User: The target is an anti-sigma factor antagonist from Micromonosporaceae: MAAAHDDMQPITQEPARQLVEVSVTDPLDTSATPRVRALLDDAAALRPADLVVDMTACTYVDATGIGMLLDVHRKVWRDGGRLTLRNLSPKVARTLQLARVDRVLHVTGTAVGPANASS

The starting nanobody is: QLQLVESGGGLVQAGGSLRLSCTASGSTLVMGWFRQGPGKEREFVAYISSDGIITYYADSVKGRFTISRDNAKNTLYLQMNSLKSEDTAVYYCAANPGYRSSQAKVWGKGTRVTVSS

Backbone model:
């Protein structure tokens, strides 16, 4: 476990070209958000071109979870990547819409988006 | 695939103003600006939400730069005021395409801004 982390300065601006996927298997509430945040922070530190959060098993998001997702979005965007939330349940999608964060967070999965619609 | 073309770069005196534009070949979600100065890493400048309402700026440009978009024209803007020599850089437009695309965040070719003292 050498001192490789002594060189943790940002030396390059090349965006990470890798896709990193994290599955959320818990509700995003006050109790689970710290654990999920740690996983997403570790993924964001890899500076991925795409950080995909699979929400298939996530049935609930509260304000704490929303705040965490916004913080991660800002981290990833600043590093040149993109955060994508995928496979939101209708309930979670509505929660994000009511909080008006769907305009900042890249969300997909309940509708296959514009790819299924002509122009 | 989605393409972005920047324009509006040039030579400008310190304290001056310049407006950059970025035209997208199709619909975009979040859009933003990055820049890379000589011998420096590419850094974030600003982003704007898909509906144009939510913005976020790097501390180094806050209060001097304004990001905006005109979705009817598929065009992103960066109004740069009170320019400093440290703002000298190639400015890149970036955008999220729709999720149906396998394309990651899309980048333009850049437009050069030089701020002379």
């Amino acid at each position: 476990m050498a001192a490789a982390h002594d060189d943790m300065q940002p030396i390059t601006q090349e965006p990470a070209r890798q896709l990193v996927e994290v599955s959320v298997t818990d509700p995003l509430d006050t109790s689970a958000t710290p654990r999920v945040r740690a996983l997403l922070d570790d993924a964001a530190a890899l500076r991925p071109a795409d950080l995909v959060v699979d929400m298939t098993a996530c049935t609930y998001v509260d304000a704490t979870g929303i705040g965490m997702l916004l913080d991660v979005h800002r981290k990833v965007w600043r590093d040149g990547g993109r955060l994508t939330l995928r496979n939101l349940s209708p309930k979670v999608a509505r929660t994000l819409q009511l909080a008006r964060v769907d305009r900042v967070l890249h969300v997909t999965g309940t509708a296959v988006g514009p790819a299924n619609a002509s122009s | 695939q989605l393409q972005l073309v920047e324009s509006g770069g040039g030579l400008v005196q310190a304290g001056g103003s310049l407006r950059l534009s970025c035209t997208a070949s199709g619909s975009t979600l979040v859009m933003g600006w990055f820049r890379q100065g000589p011998g420096k890493e590419r850094e974030f400048v600003a982003y704007i939400s898909s509906d144009g309402i939510i913005t976020y700026y790097a501390d180094s440009v806050k209060g001097r730069f304004t990001i905006s978009r005109d979705n009817a024209k598929n065009t992103l803007y960066l109004q740069m005021n009170s320019l400093k020599s440290e703002d000298t850089a190639v400015y890149y437009c970036a955008a999220n395409p729709g999720y149906r695309s396998s394309q990651a965040k899309v980048w333009g070719k850049g437009t050069r801004v030089t701020v002379s003292s």

How does it sit on the target?

Model: Its Val30, Phe34, Phe44, Tyr47 and Lys105 surround Trp77 on a target helix. Its CDR2 loop meets target Arg103, and Leu29 in CDR1 rests against target His106. Numbering is sequential along each chain, with no antibody scheme. Every verdict on binding comes from a predicted interface, so structures and outcomes alike are computed, not measured.

User: What do V30F and K105F do together?

Model: Computed binding goes down. Val30 normally touches target Trp77 and Val104, while Lys105 hydrogen-bonds to the backbone of target Gly81. Phenylalanine cannot make that bond, but with no reliable pose for this design, neither mutation can be singled out.

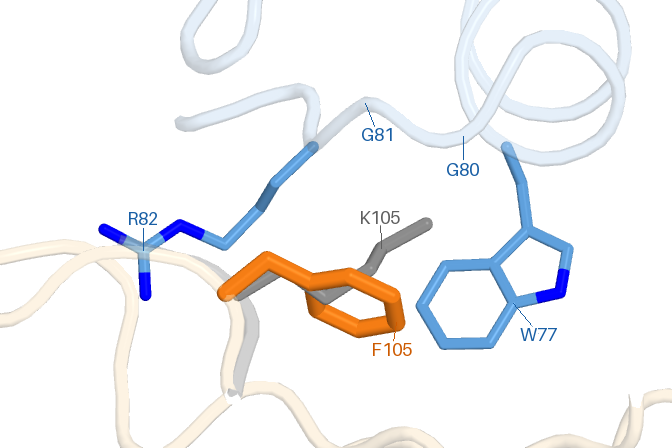
K105F laid onto the earlier pose, old side chain gray and new orange, with target Trp77, Gly80, Gly81 and Arg82 in blue. These views use one predicted model apiece and draw its polar contacts as dashes; the text counts only contacts that most of the models share.

User: And Y47V with Q103W?

Model: The pair sends computed binding down. Valine lacks the hydroxyl and ring with which Tyr47 engages target His73 and Trp77, and tryptophan adds bulk where Gln103 only grazes target Arg82. Either could matter, and the pose is uncertain.

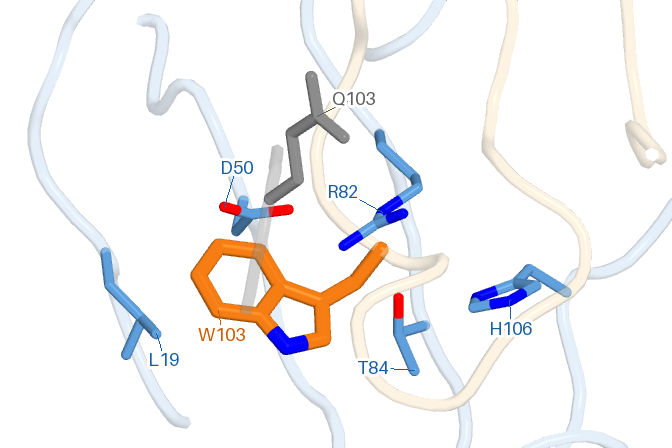
Q103W overlaid on the earlier pose, near target Arg82, Thr84 and His106.

User: What about S50R and G98L?

Model: Computed binding holds about level, so the start remains the running best. Arg50 keeps serine's backbone hydrogen bond to target Arg103 but brings like charges close. The pose shifts, and binder Asp51 moves its salt bridge from target Arg103 to target Arg100, perhaps compensating. Position 98 makes no lasting contact either way.

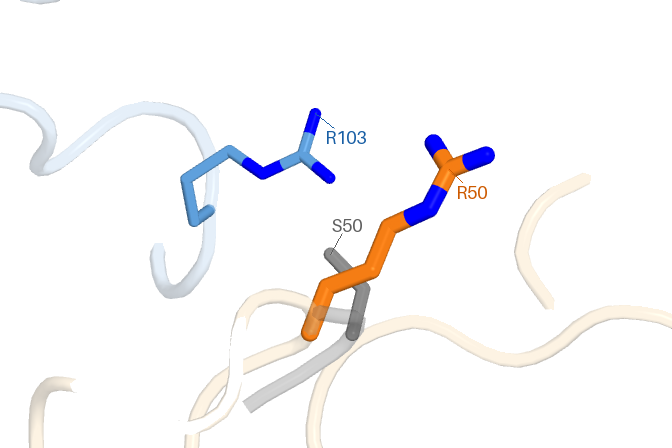
S50R beside target Arg103.

User: How do Y47M and D51I fare?

Model: Down goes computed binding, with no dependable pose. Methionine gives up Tyr47's hydroxyl at target His73, and isoleucine cannot replace Asp51's salt bridge to target Arg103. Either polar loss may contribute.

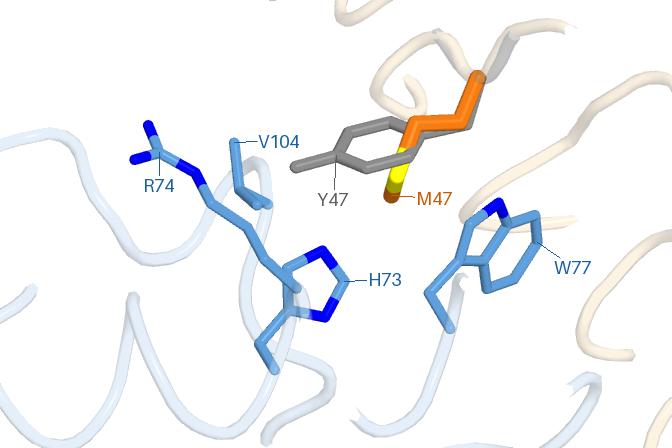
Y47M set on the earlier pose, with target His73, Arg74 and Trp77.

User: What happens with I54Y and P97W?

Model: They bring computed binding down. Ile54 lies against target Val104, and Pro97 brushes target Arg82 and His106. Large rings might crowd these spots, though the design cannot be placed reliably.

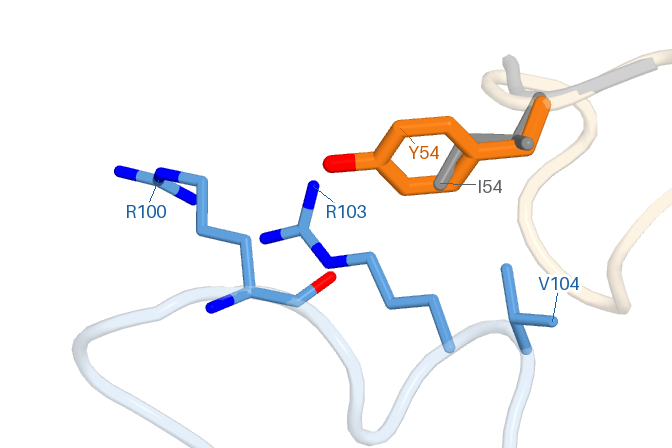
I54Y overlaid on the earlier pose, near target Arg100, Arg103 and Val104.

User: And S49K alone, in CDR2?

Model: Computed binding goes down. The small Ser49 sits against target Arg103, where a long, positive lysine plausibly meets crowding or repulsion. No clear pose emerges to tell which.

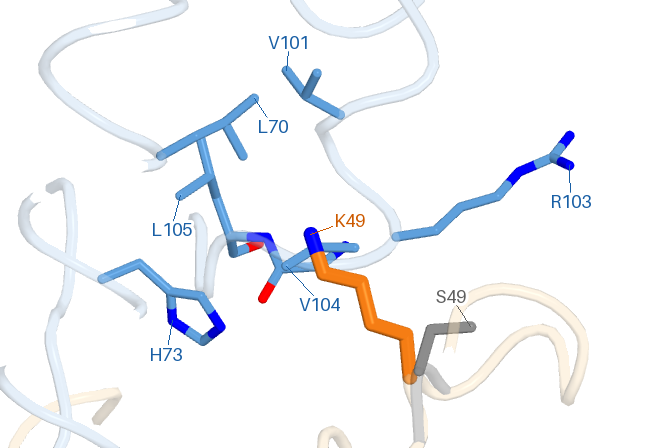
S49K laid onto the earlier pose, with target His73, Arg103 and Val104.

User: What does V30M do?

Model: It leaves computed binding about the same and is not kept. Methionine preserves valine's contacts with target Trp77 and Val104 and also reaches His73, suggesting room for a flexible hydrophobic chain but little reward.

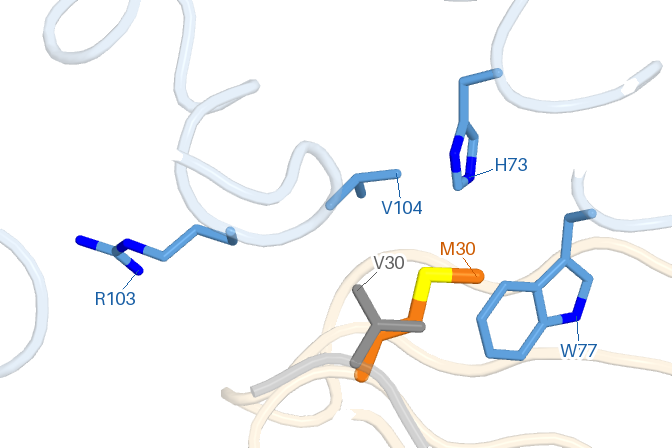
V30M among target His73, Trp77 and Val104.

User: How about R100H in the binder's CDR3?

Model: Computed binding hardly moves, and arginine stays. Neither side chain holds a consistent target contact here, which probably explains the indifference.

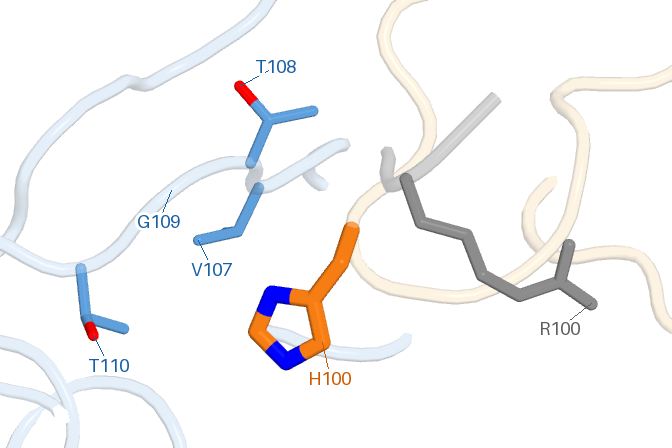
R100H, with the old binder laid onto the new pose, near target Val107 through Thr110.

User: And G32I?

Model: This takes computed binding down and leaves the pose unresolved. Gly32 only skims target Trp77, so having no side chain there may leave space that the indole ring needs.

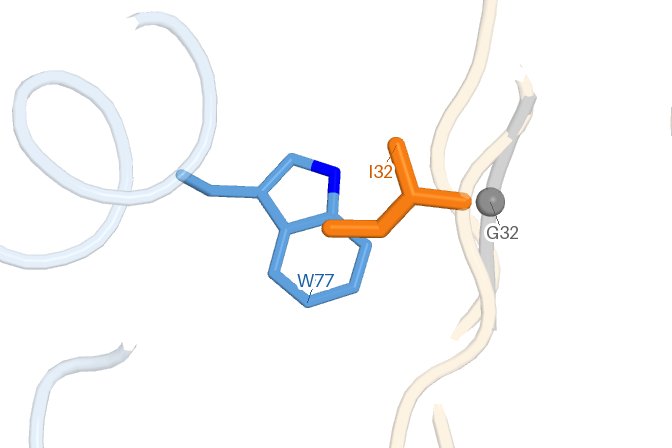
G32I placed on the earlier pose beside target Trp77.

User: What comes of L29F with I54A?

Model: Computed binding goes up sharply, making this the running best. Where Leu29 touches target His106, Phe29 spreads across Arg103, Val104, Leu105 and His106. Ala54 largely withdraws from target Val104, and binder Arg112 gains a salt bridge to target Asp7. The broader aromatic contact is an appealing explanation, but the smaller residue at 54 could also help.

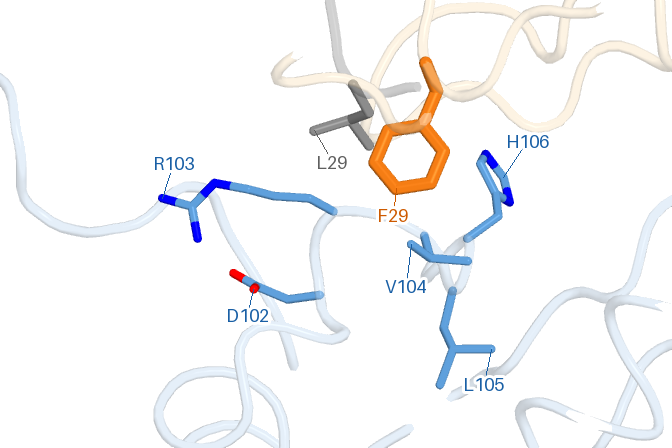
L29F along target Asp102 through His106.

User: On that background, what does N96V do?

Model: It drives computed binding far down. Valine retains asparagine's contacts with target Trp77 and Arg82 and even adds His106. Elsewhere, binder Tyr47 gains a hydrogen bond to target Arg74, while binder Tyr92 leaves target Ile11. These contacts do not explain so large a fall, though a polar group may suit the neighboring Arg82 better.

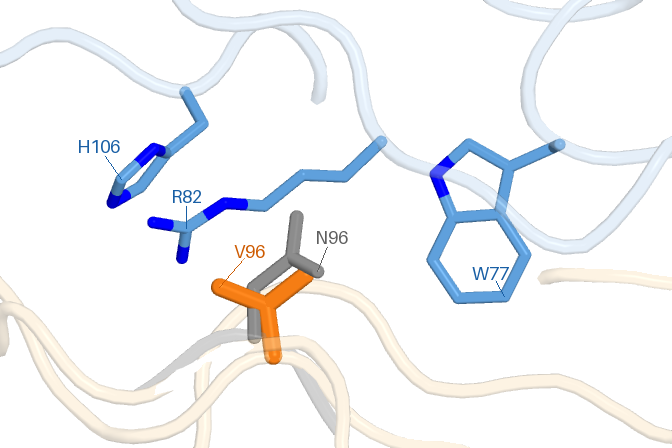
N96V with target Trp77, Arg82 and His106.

User: What about M31H and S49T?

Model: Computed binding goes down steeply, without a trustworthy pose. Met31 has only slight contact with target Trp77 and may instead support the nanobody's fold, while threonine adds a methyl where Ser49 meets target Arg103. Their effects cannot be separated.

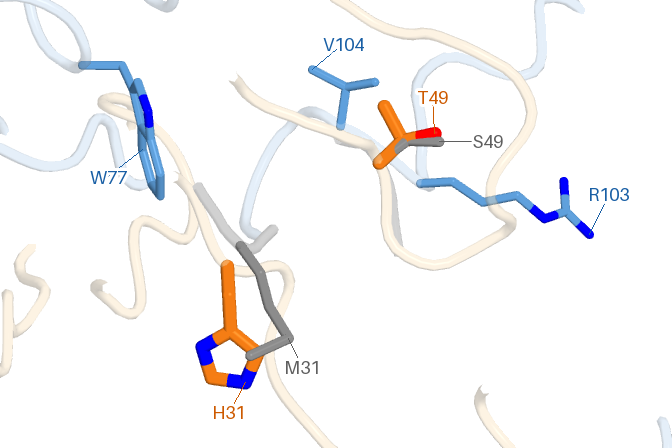
S49T and M31H overlaid on the earlier pose, near target Trp77, Arg103 and Val104.

User: And F29Y with N96D?

Model: Up goes computed binding, and both join the running best. Tyr29 keeps the ring's contacts and adds hydrogen bonds to the target backbone at Asp102, Val104 and Leu105. Asp96 stays against target Arg82, whose charge it complements, and gains a hydrogen bond to target Trp77. Binder Arg112 loses its salt bridge, but the new bonds from either mutation may outweigh that.

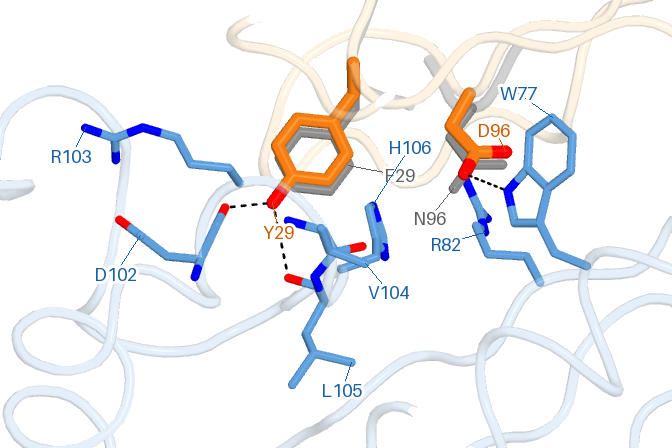
F29Y and N96D with target Trp77, Arg82 and Asp102 through His106.

User: What does R100G do to that design?

Model: Computed binding goes up, and glycine is carried forward. Binder Arg100 touches target Ala111 in this background, whereas Gly100 hydrogen-bonds through its backbone to target His106. The pose shifts, and binder Tyr99 also meets His106. Since histidine makes no difference in the earlier design, glycine's flexibility may be what lets the loop settle.

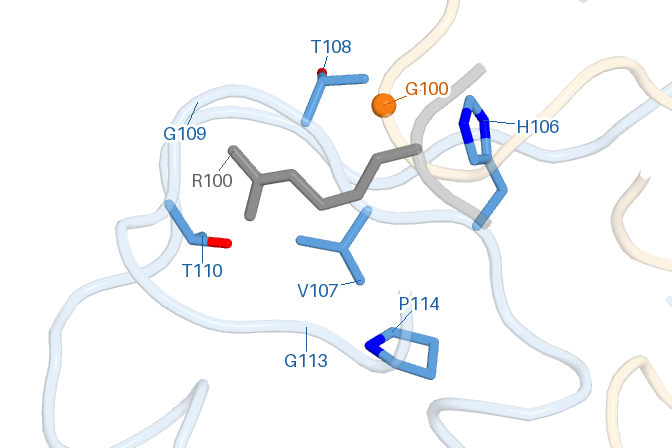
R100G near target His106, Val107, Gly113 and Pro114.

User: And its neighbor, S101W?

Model: With tryptophan, computed binding goes down. Ser101's backbone bonds to target Arg82 and His106 give way to a glancing contact with Thr108. In the shifted pose, binder Tyr29 loses target Val104 and binder Tyr99 loses target Val107, suggesting that the bulk unseats both loops.

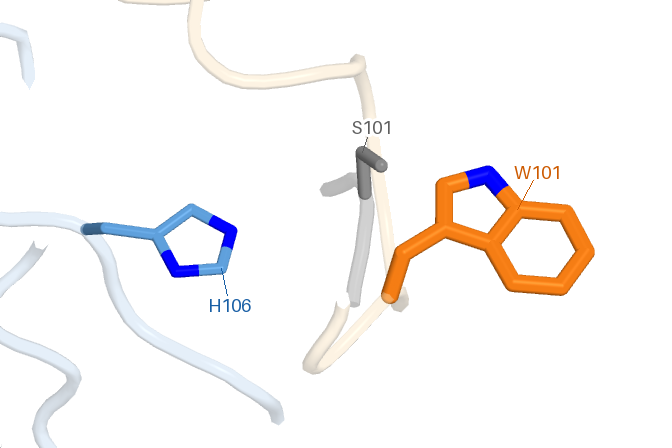
S101W beside target His106.

User: How does S49D fare?

Model: Computed binding goes a long way down. Despite its opposite charge, aspartate loses serine's contact with target Arg103 and merely grazes Val104. The pose moves, breaking binder Ser50's backbone bond to Arg103 and parting binder Phe44 and Tyr99 from target Trp77 and His106, respectively. With lysine also unfavorable, this spot seems to need something small and neutral.

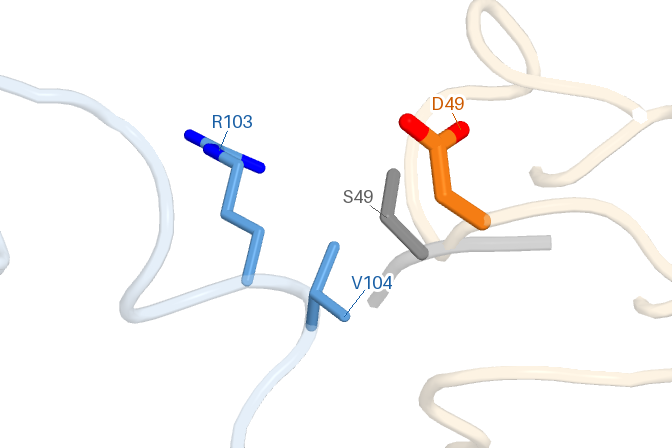
S49D near target Arg103 and Val104.

User: What about D96Q with Y99P?

Model: Together they push computed binding far down, leaving no credible pose. Glutamine lengthens and neutralizes the side chain that bonds to target Trp77. Proline constrains the loop and removes a ring that touches target His106, Val107 and Gly113 through Ala115. Either could be responsible.

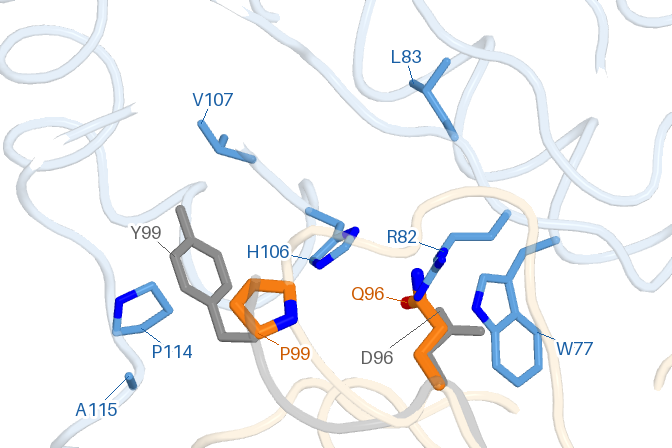
Y99P and D96Q laid onto the earlier pose, with target Trp77, Arg82, His106 and Pro114.

User: Which design ranks highest overall?

Model: The one carrying L29Y, I54A, N96D and R100G, with a confidently predicted interface and computed binding far above the start: QLQLVESGGGLVQAGGSLRLSCTASGSTYVMGWFRQGPGKEREFVAYISSDGIATYYADSVKGRFTISRDNAKNTLYLQMNSLKSEDTAVYYCAADPGYGSSQAKVWGKGTRVTVSS

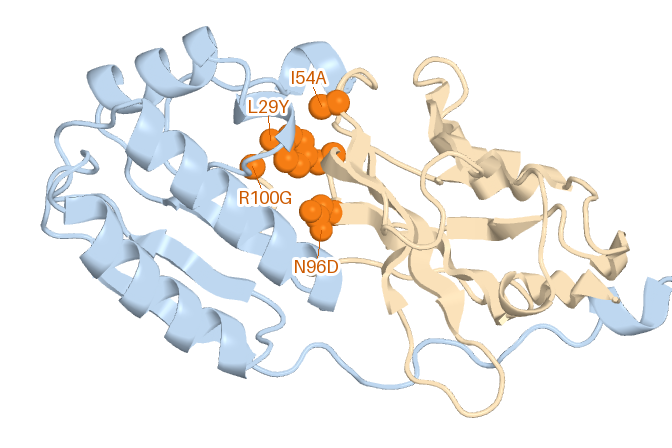
The whole final complex, target pale blue and binder pale orange, with side chains that differ from the start as orange spheres.

User: So what does this target want from a binder?

Model: The predictions favor enclosing target Trp77 with the binder's hydrophobic Val30, aromatic Phe34, Phe44 and Tyr47, and long-chained Lys105. They favor a short polar residue at binder position 96, near target Trp77 and Arg82, and an aromatic at 29 able to hydrogen-bond to the target backbone, although those gains come from paired mutations, one including Ala54.

At target Arg103, the preferred arrangement is the binder's small, neutral Ser49, a backbone bond from position 50 and the acidic Asp51. At target His106, it is binder Tyr99 followed by the small Gly100 and Ser101, which bond through their backbones.

The predictions argue against either charge at binder position 49, valine at 96 and bulk at 32 or 101. Less directly, they also discourage replacing Tyr47, Tyr99 or Lys105.